An exposed β-strand beside a patch of nonpolar side chains poses a double problem for a binder: backbone groups need well-aligned hydrogen-bond partners, while the greasy surface needs a complementary shape. A C2H2-type domain-containing protein from Saccharopolyspora presented such a site to a nanobody. All structures here were predicted, and every verdict on binding was computed from them rather than measured.

Target: MLELCVTARCDDCGDLYGAHVDGVVHFRTAVEAAKEITTPYHDELTWVVGDNGRLRCDVCEARRWCAEYGHDWSKWLHVMRQDVAELLTYRMRFCSRCPETETTGSTGSKEVTA

Starting nanobody: QVQLVESGGGLVQAGGSLRLSCAASGSIGEILIMGWYRQAPGKERELVAAIILGRFLVYADSVKGRFTISRDNAKNTVYLQMNSLKPEDTAVYYCNFLRADPSGDEYIPIEYWGKGTPVTVSS

Computed backbone of the complex, before any changes:
């Protein structure tokens, strides 16, 4: 039997709801999809249904929040590299809200993640 | 002592698919970043895809929608499924792990790189 289903795709990044957790979630209707993806669990950000039905996933919404209000940075971590005879001198920190990372080096070196 | 070993590279026609694997040898603890980078001749190494803090998937704009990063938690293995390959995807692909070091009073992450696996996409 051939069936029609609904999947939710982020219009900013193209990710499908559920894909990197337990697999893409299939809904019976768009109303069901919108209700599920916008239901908060605890205080976490959810997917957002924007103007004209545009969808934004929780990660992209977190990026927008951080772009407007700043990142929630961890402390700086001093990174070492196993296979280099000379000690690496760069540091790295992580945002707790979004996928952004920041790097900097004590010698002035800086690496930027994509 | 940890070594990262890439596999799955090779020669493929444009429009084709390849699946890269990267396995860590030895015991590896909590992993902060698992990722794939690539370097084409005469170009700088660039990020392709990464899993950050086990929860955030990041892709370069040039591969978004075509490549999928995934992991096998049981085997300390990360994968890169590359679909709809183009000649501009030709490069040496490197895996990269950033491991949390649980020793001492403070985390000191340790970075590991593989030796690379070449991918050639012909037209």

Residues were numbered sequentially along each chain, without an antibody scheme. In the starting model, binder Pro109 and Glu111, in the CDR3 loop, paired backbones with target Met80, and Glu111 also with target Gln82. Binder Leu32 and Ile33 in CDR1 and Ile52 and Leu53 in CDR2 surrounded target Phe94. A script chose the edits, applying each set to the best design so far.

With Tyr107Pro and Glu111Gln in CDR3, the binder was predicted to bind far less avidly, and the start was retained. Tyr107 had rested on target Leu77, while binder Glu111 had hydrogen-bonded to target Tyr90 and lain near the like charge of target Glu111. Glutamine should ease that repulsion, whereas proline removes a backbone NH and may have distorted the loop. The mutant could not be placed reliably, so the cause remained uncertain.

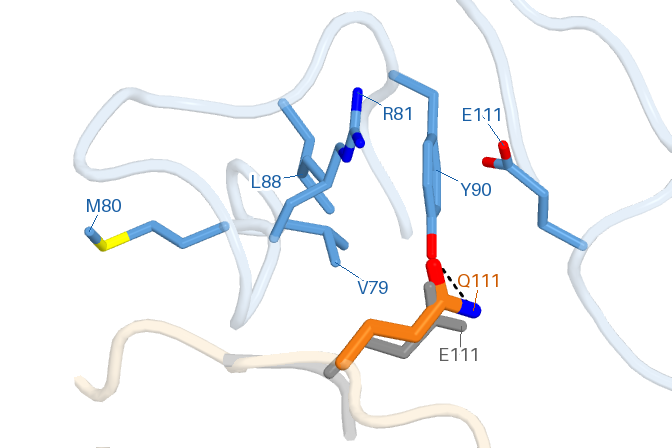
Glu111Gln near target Arg81, Tyr90 and Glu111, with the old side chain gray, the new one orange and target residues blue. Throughout, dashed lines are the polar contacts of just the one model drawn; some don't hold up in repeat predictions, and the text doesn't count them.

Judged against the start, the mutant with Leu57Thr in CDR2 and Leu98Phe in CDR3 had a looser predicted hold and was dropped. Leu57 had touched target His20, and Leu98 had grazed target Val79, Met92 and Phe94. A phenyl ring may have crowded that patch, but no dependable model of the complex emerged.

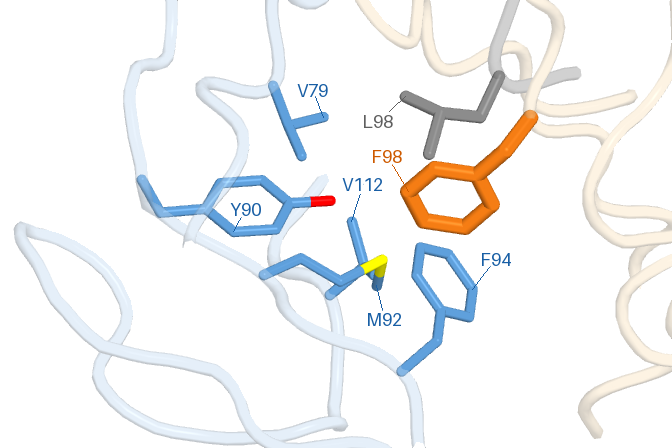
Leu98Phe beside target Val79, Met92 and Phe94.

The calculation placed Phe56Trp with Pro109Ala above the start, making this mutant the best design so far. In CDR2, the larger ring kept target Val59, Cys98 and Pro99, gave up Arg97 and reached helical Asp58 and Ala62. The binder shifted, and its Ala109 and Tyr107 both gained backbone hydrogen bonds to target His78. Alanine supplies the NH that proline lacks, which plausibly extended the strand pairing, though neither edit was tested alone.

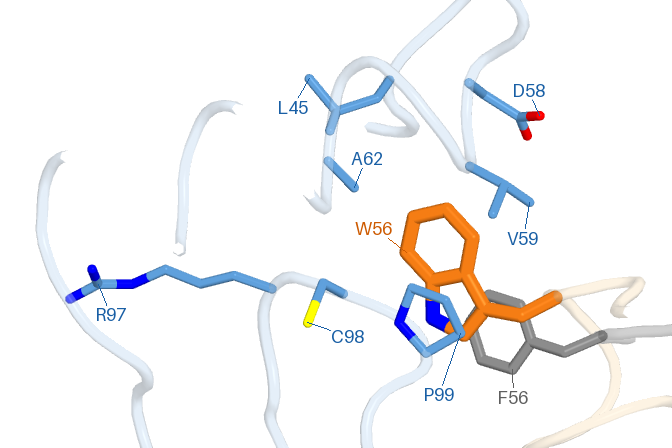
Phe56Trp among target Asp58, Val59, Ala62 and Pro99.

With Ile33Val and Ile110Lys, the binder was expected to bind much as before, and neither edit was kept. The shorter Val33 retained target Phe94 but lost Met92. Lys110 lay against target Met80 as isoleucine had, presumably using the hydrocarbon part of its side chain.

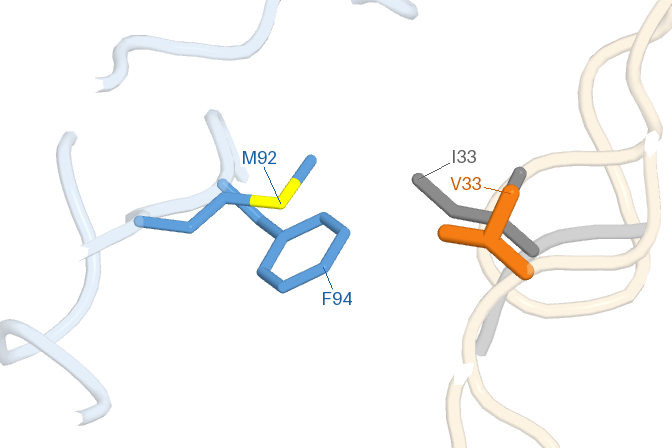
Ile33Val beside target Met92 and Phe94.

The mutant carrying Leu57Pro, Asn96Gly and Tyr107Glu had a firmer predicted hold and became the best design so far. Pro57 settled against target His20 and Val59, where leucine had made only glancing contacts. Binder Arg55 and Arg71 gained hydrogen bonds from their backbones to target His20, suggesting that proline favored a useful CDR2 shape. Glu107 stopped packing against target Lys75 but kept the backbone bond to His78, while binder position 96 made no lasting contact either way. The credit could not be divided.

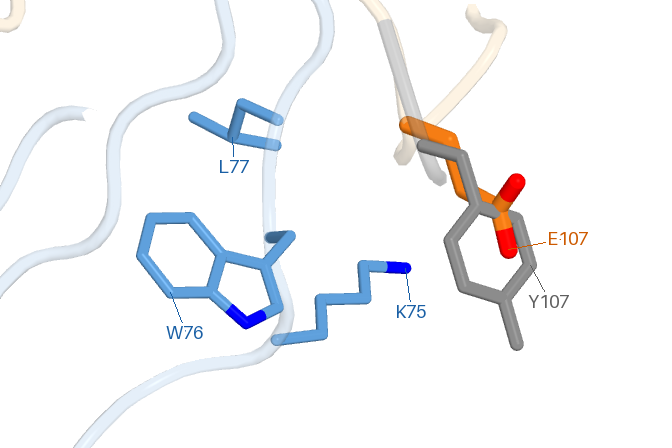
Tyr107Glu near target Lys75, Trp76 and Leu77.

Modelling put Ala100Leu with Glu106Pro level with the best design so far, which stood. Within CDR3, Leu100 gained a contact with target Leu77, while position 106 only brushed that residue before and after. The added nonpolar contact brought no evident benefit.

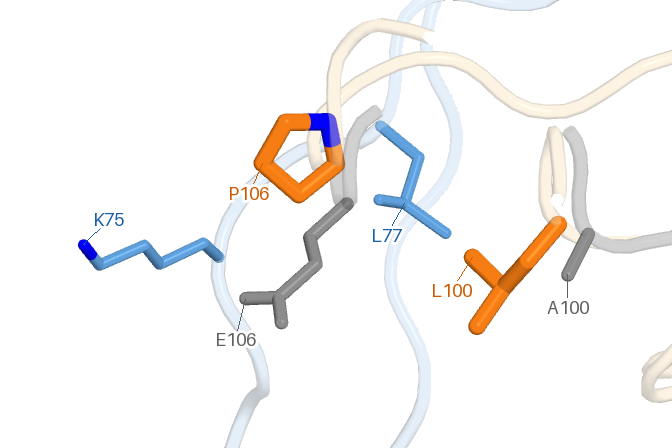
Glu106Pro and Ala100Leu near target Lys75 and Leu77.

With Leu32Phe, Tyr59Leu, Leu98Gln and Glu111Ser, predicted binding was about unchanged, and the edits were set aside. Phe32 reached target Leu77 as well as Phe94, and Leu59 made no stable contact. Ser111 preserved the backbone bonds to target Met80 and Gln82 but lost the hydrogen bond to Tyr90. Binder Gln98 left target Phe94 and bonded to that tyrosine, perhaps in compensation.

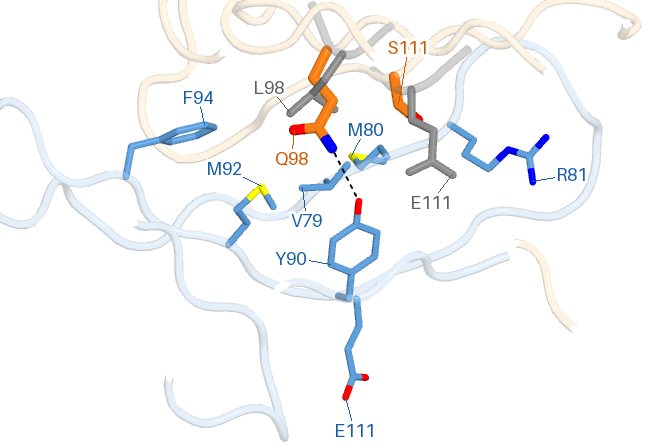
Glu111Ser and Leu98Gln among target Val79, Arg81, Tyr90 and Phe94.

Against the best design so far, the Leu53Pro and Arg55Leu mutant had a far looser predicted hold and was discarded. Leu53 had covered target Phe94, while Arg55 had formed a salt bridge with target Glu44 and a hydrogen bond to the backbone of Leu45. A leucine side chain can do neither, and proline may have bent CDR2. Without a trustworthy pose, both explanations remained conjecture.

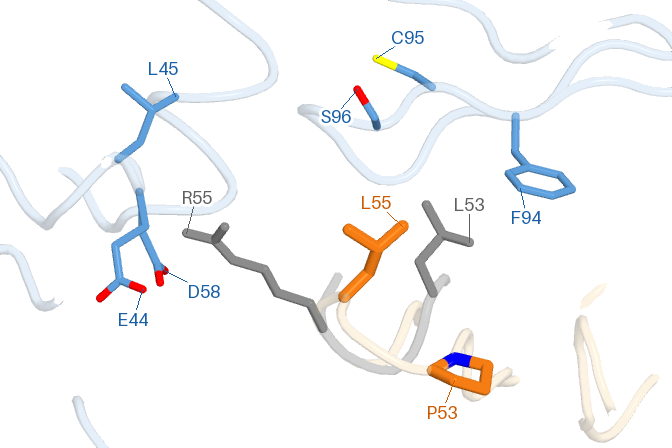
Arg55Leu and Leu53Pro near target Glu44, Leu45 and Phe94.

The computed ranking left Trp56Phe, Ala100Leu, Glu107Asn and Ile108Thr level with the best design so far, so none was adopted. Phe56 withdrew from the target helix but lay on target Arg97, Cys98 and Pro99, and Leu100 again met target Leu77. Asn107 kept its backbone bond to target His78, and Thr108 stayed on target Met80. Tryptophan therefore seemed dispensable, at least in this company.

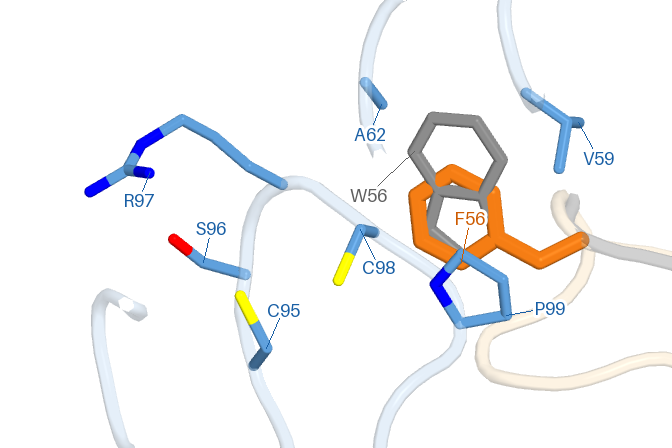
Trp56Phe among target Val59, Ala62, Arg97 and Pro99.

With Ala100Leu, Glu106Pro and Ile108Leu, the binder was predicted to bind about as avidly as before, and nothing was carried forward. Leu108 touched target His78 in addition to Met80. The other two edits repeated their earlier contacts and had already tied as a pair, so the change of branching at 108 appeared neutral.

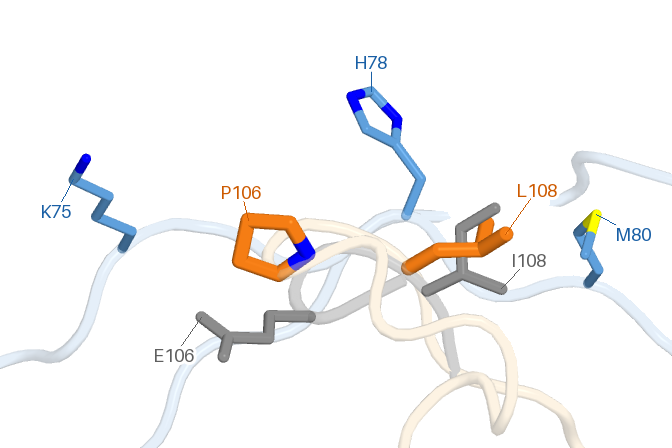
Ile108Leu and Glu106Pro near target Lys75, His78 and Met80.

The mutant combining Tyr59Val, Glu106Pro, Ile108Leu and Tyr112Gly held the target more firmly in the prediction and became the best design so far. Val59 made no persistent contact, Pro106 still skimmed target Leu77, and Leu108 moved from target Met80 to His78 as binder Ile110 took up Met80. Gly112 gave up the tyrosine's packing against target Gln82. Because the edits at 106 and 108 had just appeared in a tie, removing one or both tyrosines may have helped the binder settle, but the contacts did not clearly explain the gain.

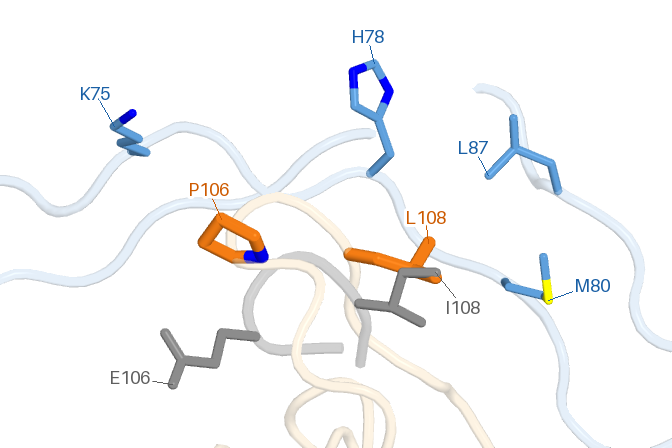
Ile108Leu and Glu106Pro with target Lys75, His78, Met80 and Leu87.

The calculation placed Leu98Val, Leu108Phe, Ile110Leu and Glu111Lys far below the best design so far, and they were rejected. In a shifted pose, Val98 traded target Phe94 for Arg81, Phe108 lost target His78, and Leu110 lost target Met80. Lys111 retained only a backbone bond to target Gln82, and binder Glu107 came unpaired from target His78. Reversing the charge near target Arg81 may have upset the strand pairing, although four edits shared the result.

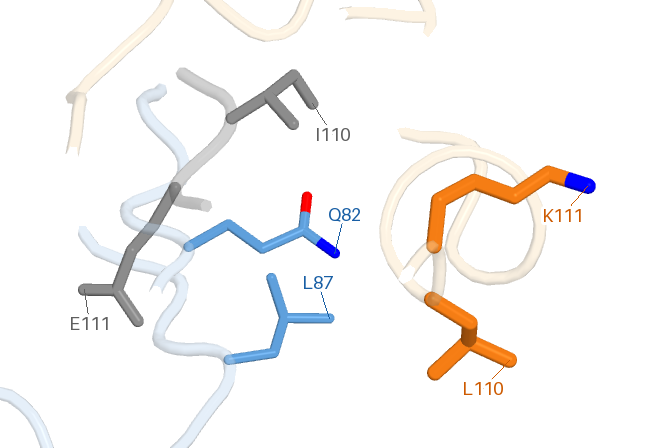
Glu111Lys and Ile110Leu near target Gln82 and Leu87, with the old binder laid onto the new pose.

With Gly96Val and Leu98Val, the binder was expected to bind much as before, and the pair was not retained. Neither valine kept a regular target contact, so the leucine's packing against target Val79 and Phe94 was lost at little apparent cost. This suggested that Leu98Val alone had not caused the preceding collapse.

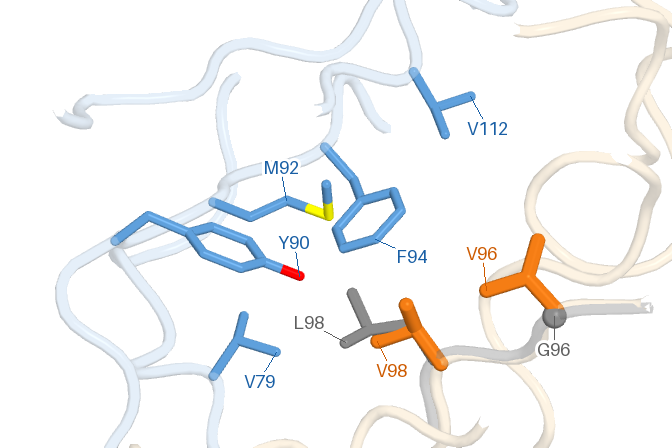
Leu98Val and Gly96Val near target Val79, Phe94 and Val112.

Beside the best design so far, the mutant with Ile33Leu, Gly96Asp, Leu108Pro and Ala109His had a much looser modelled hold and was abandoned. The binder shifted, Leu33 lost target Phe94 and Val112, and His109 kept its backbone bond to target Met80 but not to His78. Pro108, now on target Met80, may have strained the pairing. A new salt bridge from Asp96 to target Arg81 evidently did not offset these losses.

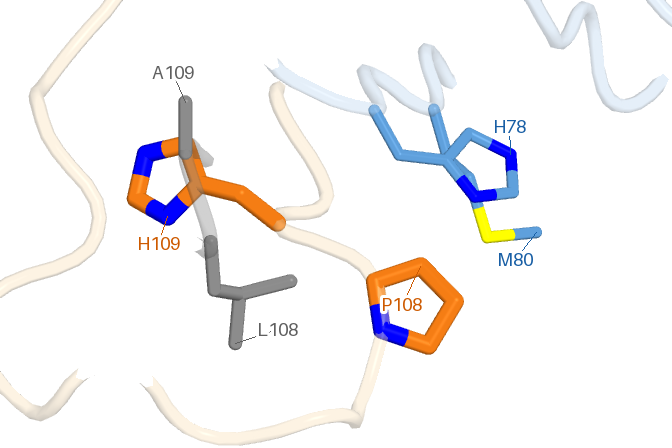
Ala109His and Leu108Pro beside target His78 and Met80, with the old binder laid onto the new pose.

Modelling ranked Leu98Ala with Ile110Met below the best design so far, which stayed in place. Met110 preserved the contacts with target Met80 and Gln82, whereas Ala98 lost target Val79 and Phe94. Valine had lost the same contacts without penalty, so either alanine left a larger void or the flexible methionine carried a cost of its own.

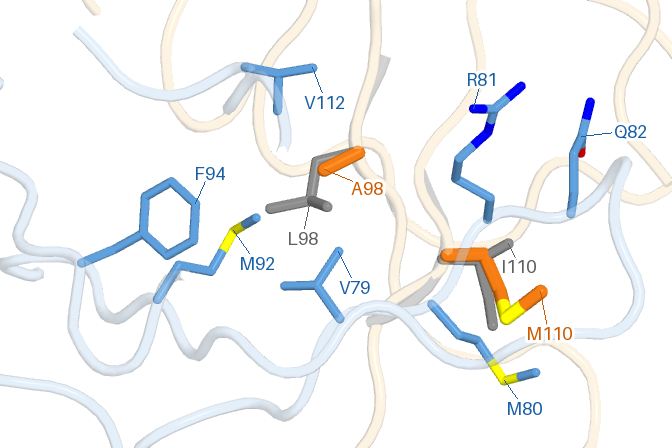
Ile110Met and Leu98Ala among target Val79, Met80, Gln82 and Phe94.

With Pro57Leu, Arg99Met, Pro106Asp and Leu108Ile, the binder was predicted to bind far less avidly, and the edits were dropped. Asp106 gained a salt bridge to target Lys75, but Ile108 made only slight contacts and Met99 no steady ones. Leu57 lost target Val59, while binder Ser70 and Arg71 let go of target His20. The Arg71 bond had arrived with Pro57 and now left with it, supporting the inference that proline organized this region.

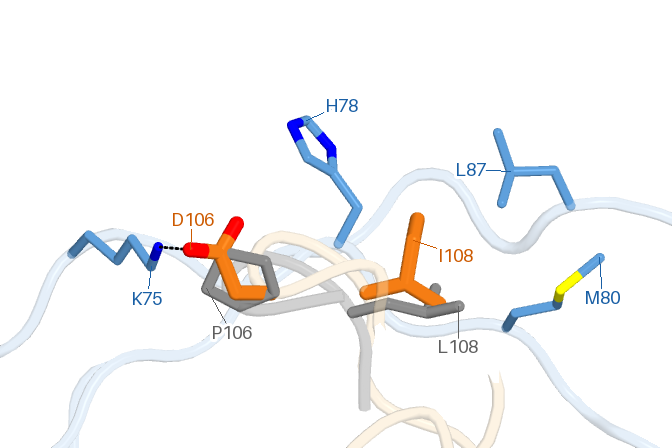
Leu108Ile and Pro106Asp near target Lys75, His78 and Met80.

The mutant bearing Leu53Ile, Trp56Tyr, Pro57Ala and Ala109Tyr had a far looser computed hold and was not kept. Tyr109 maintained the strand pairing, but Tyr56 lost target Asp58, Ala62 and Arg97 while bonding to the Cys98 backbone, and Ala57 lost target Val59. As the pose shifted, binder Ile53 and Leu32 both left target Phe94. Backbone pairing apparently could not make up for this thinner packing.

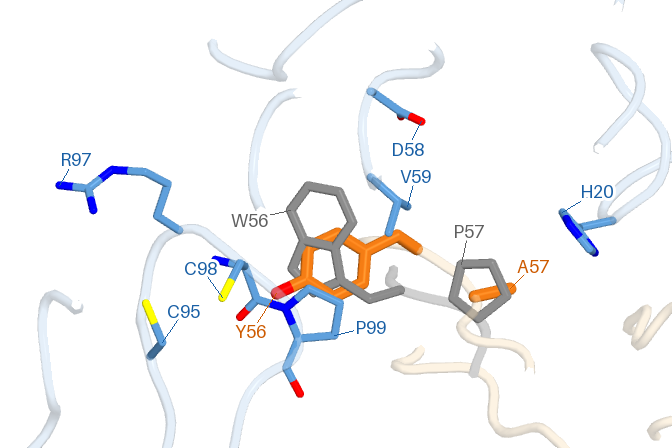
Trp56Tyr and Pro57Ala among target His20, Asp58, Val59 and Cys98.

The best design overall carried Phe56Trp, Leu57Pro, Tyr59Val, Asn96Gly, Glu106Pro, Tyr107Glu, Ile108Leu, Pro109Ala and Tyr112Gly. It was predicted to bind far better than the start, with a confidently modelled interface.

Final nanobody: QVQLVESGGGLVQAGGSLRLSCAASGSIGEILIMGWYRQAPGKERELVAAIILGRWPVVADSVKGRFTISRDNAKNTVYLQMNSLKPEDTAVYYCGFLRADPSGDPELAIEGWGKGTPVTVSS

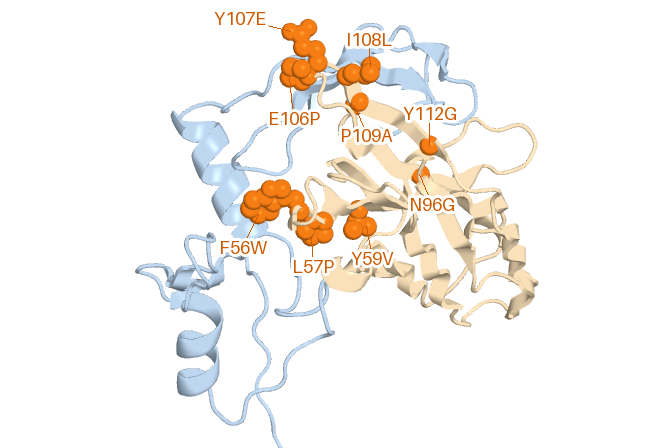
The final complex, with the target pale blue, the binder pale orange and side chains that differ from the start as orange spheres.

The predictions favored a binder whose positions 107, 109 and 111 paired backbones with target His78, Met80 and Gln82. Alanine suited 109, with its small size and free NH, while 107 accepted tyrosine, glutamate or asparagine. Glutamate at binder 111 added a hydrogen bond to target Tyr90, though serine was tolerated when binder Gln98 supplied one.

They also favored nonpolar side chains at binder 32, 33, 52 and 53 around target Phe94, with a medium-sized residue at 98. In CDR2, the preferred arrangement was arginine at 55 near target Glu44 or Asp58, tryptophan or phenylalanine at 56 over target Pro99, and proline at 57 against target His20 and Val59. The changes to avoid, each seen only alongside other edits, included proline at binder 53, 107 or 108, lysine at 111, bulky rings at 109, and loss of Arg55 or Pro57. New salt bridges did not rescue predicted binding in mutants that had lost backbone bonds and nonpolar packing.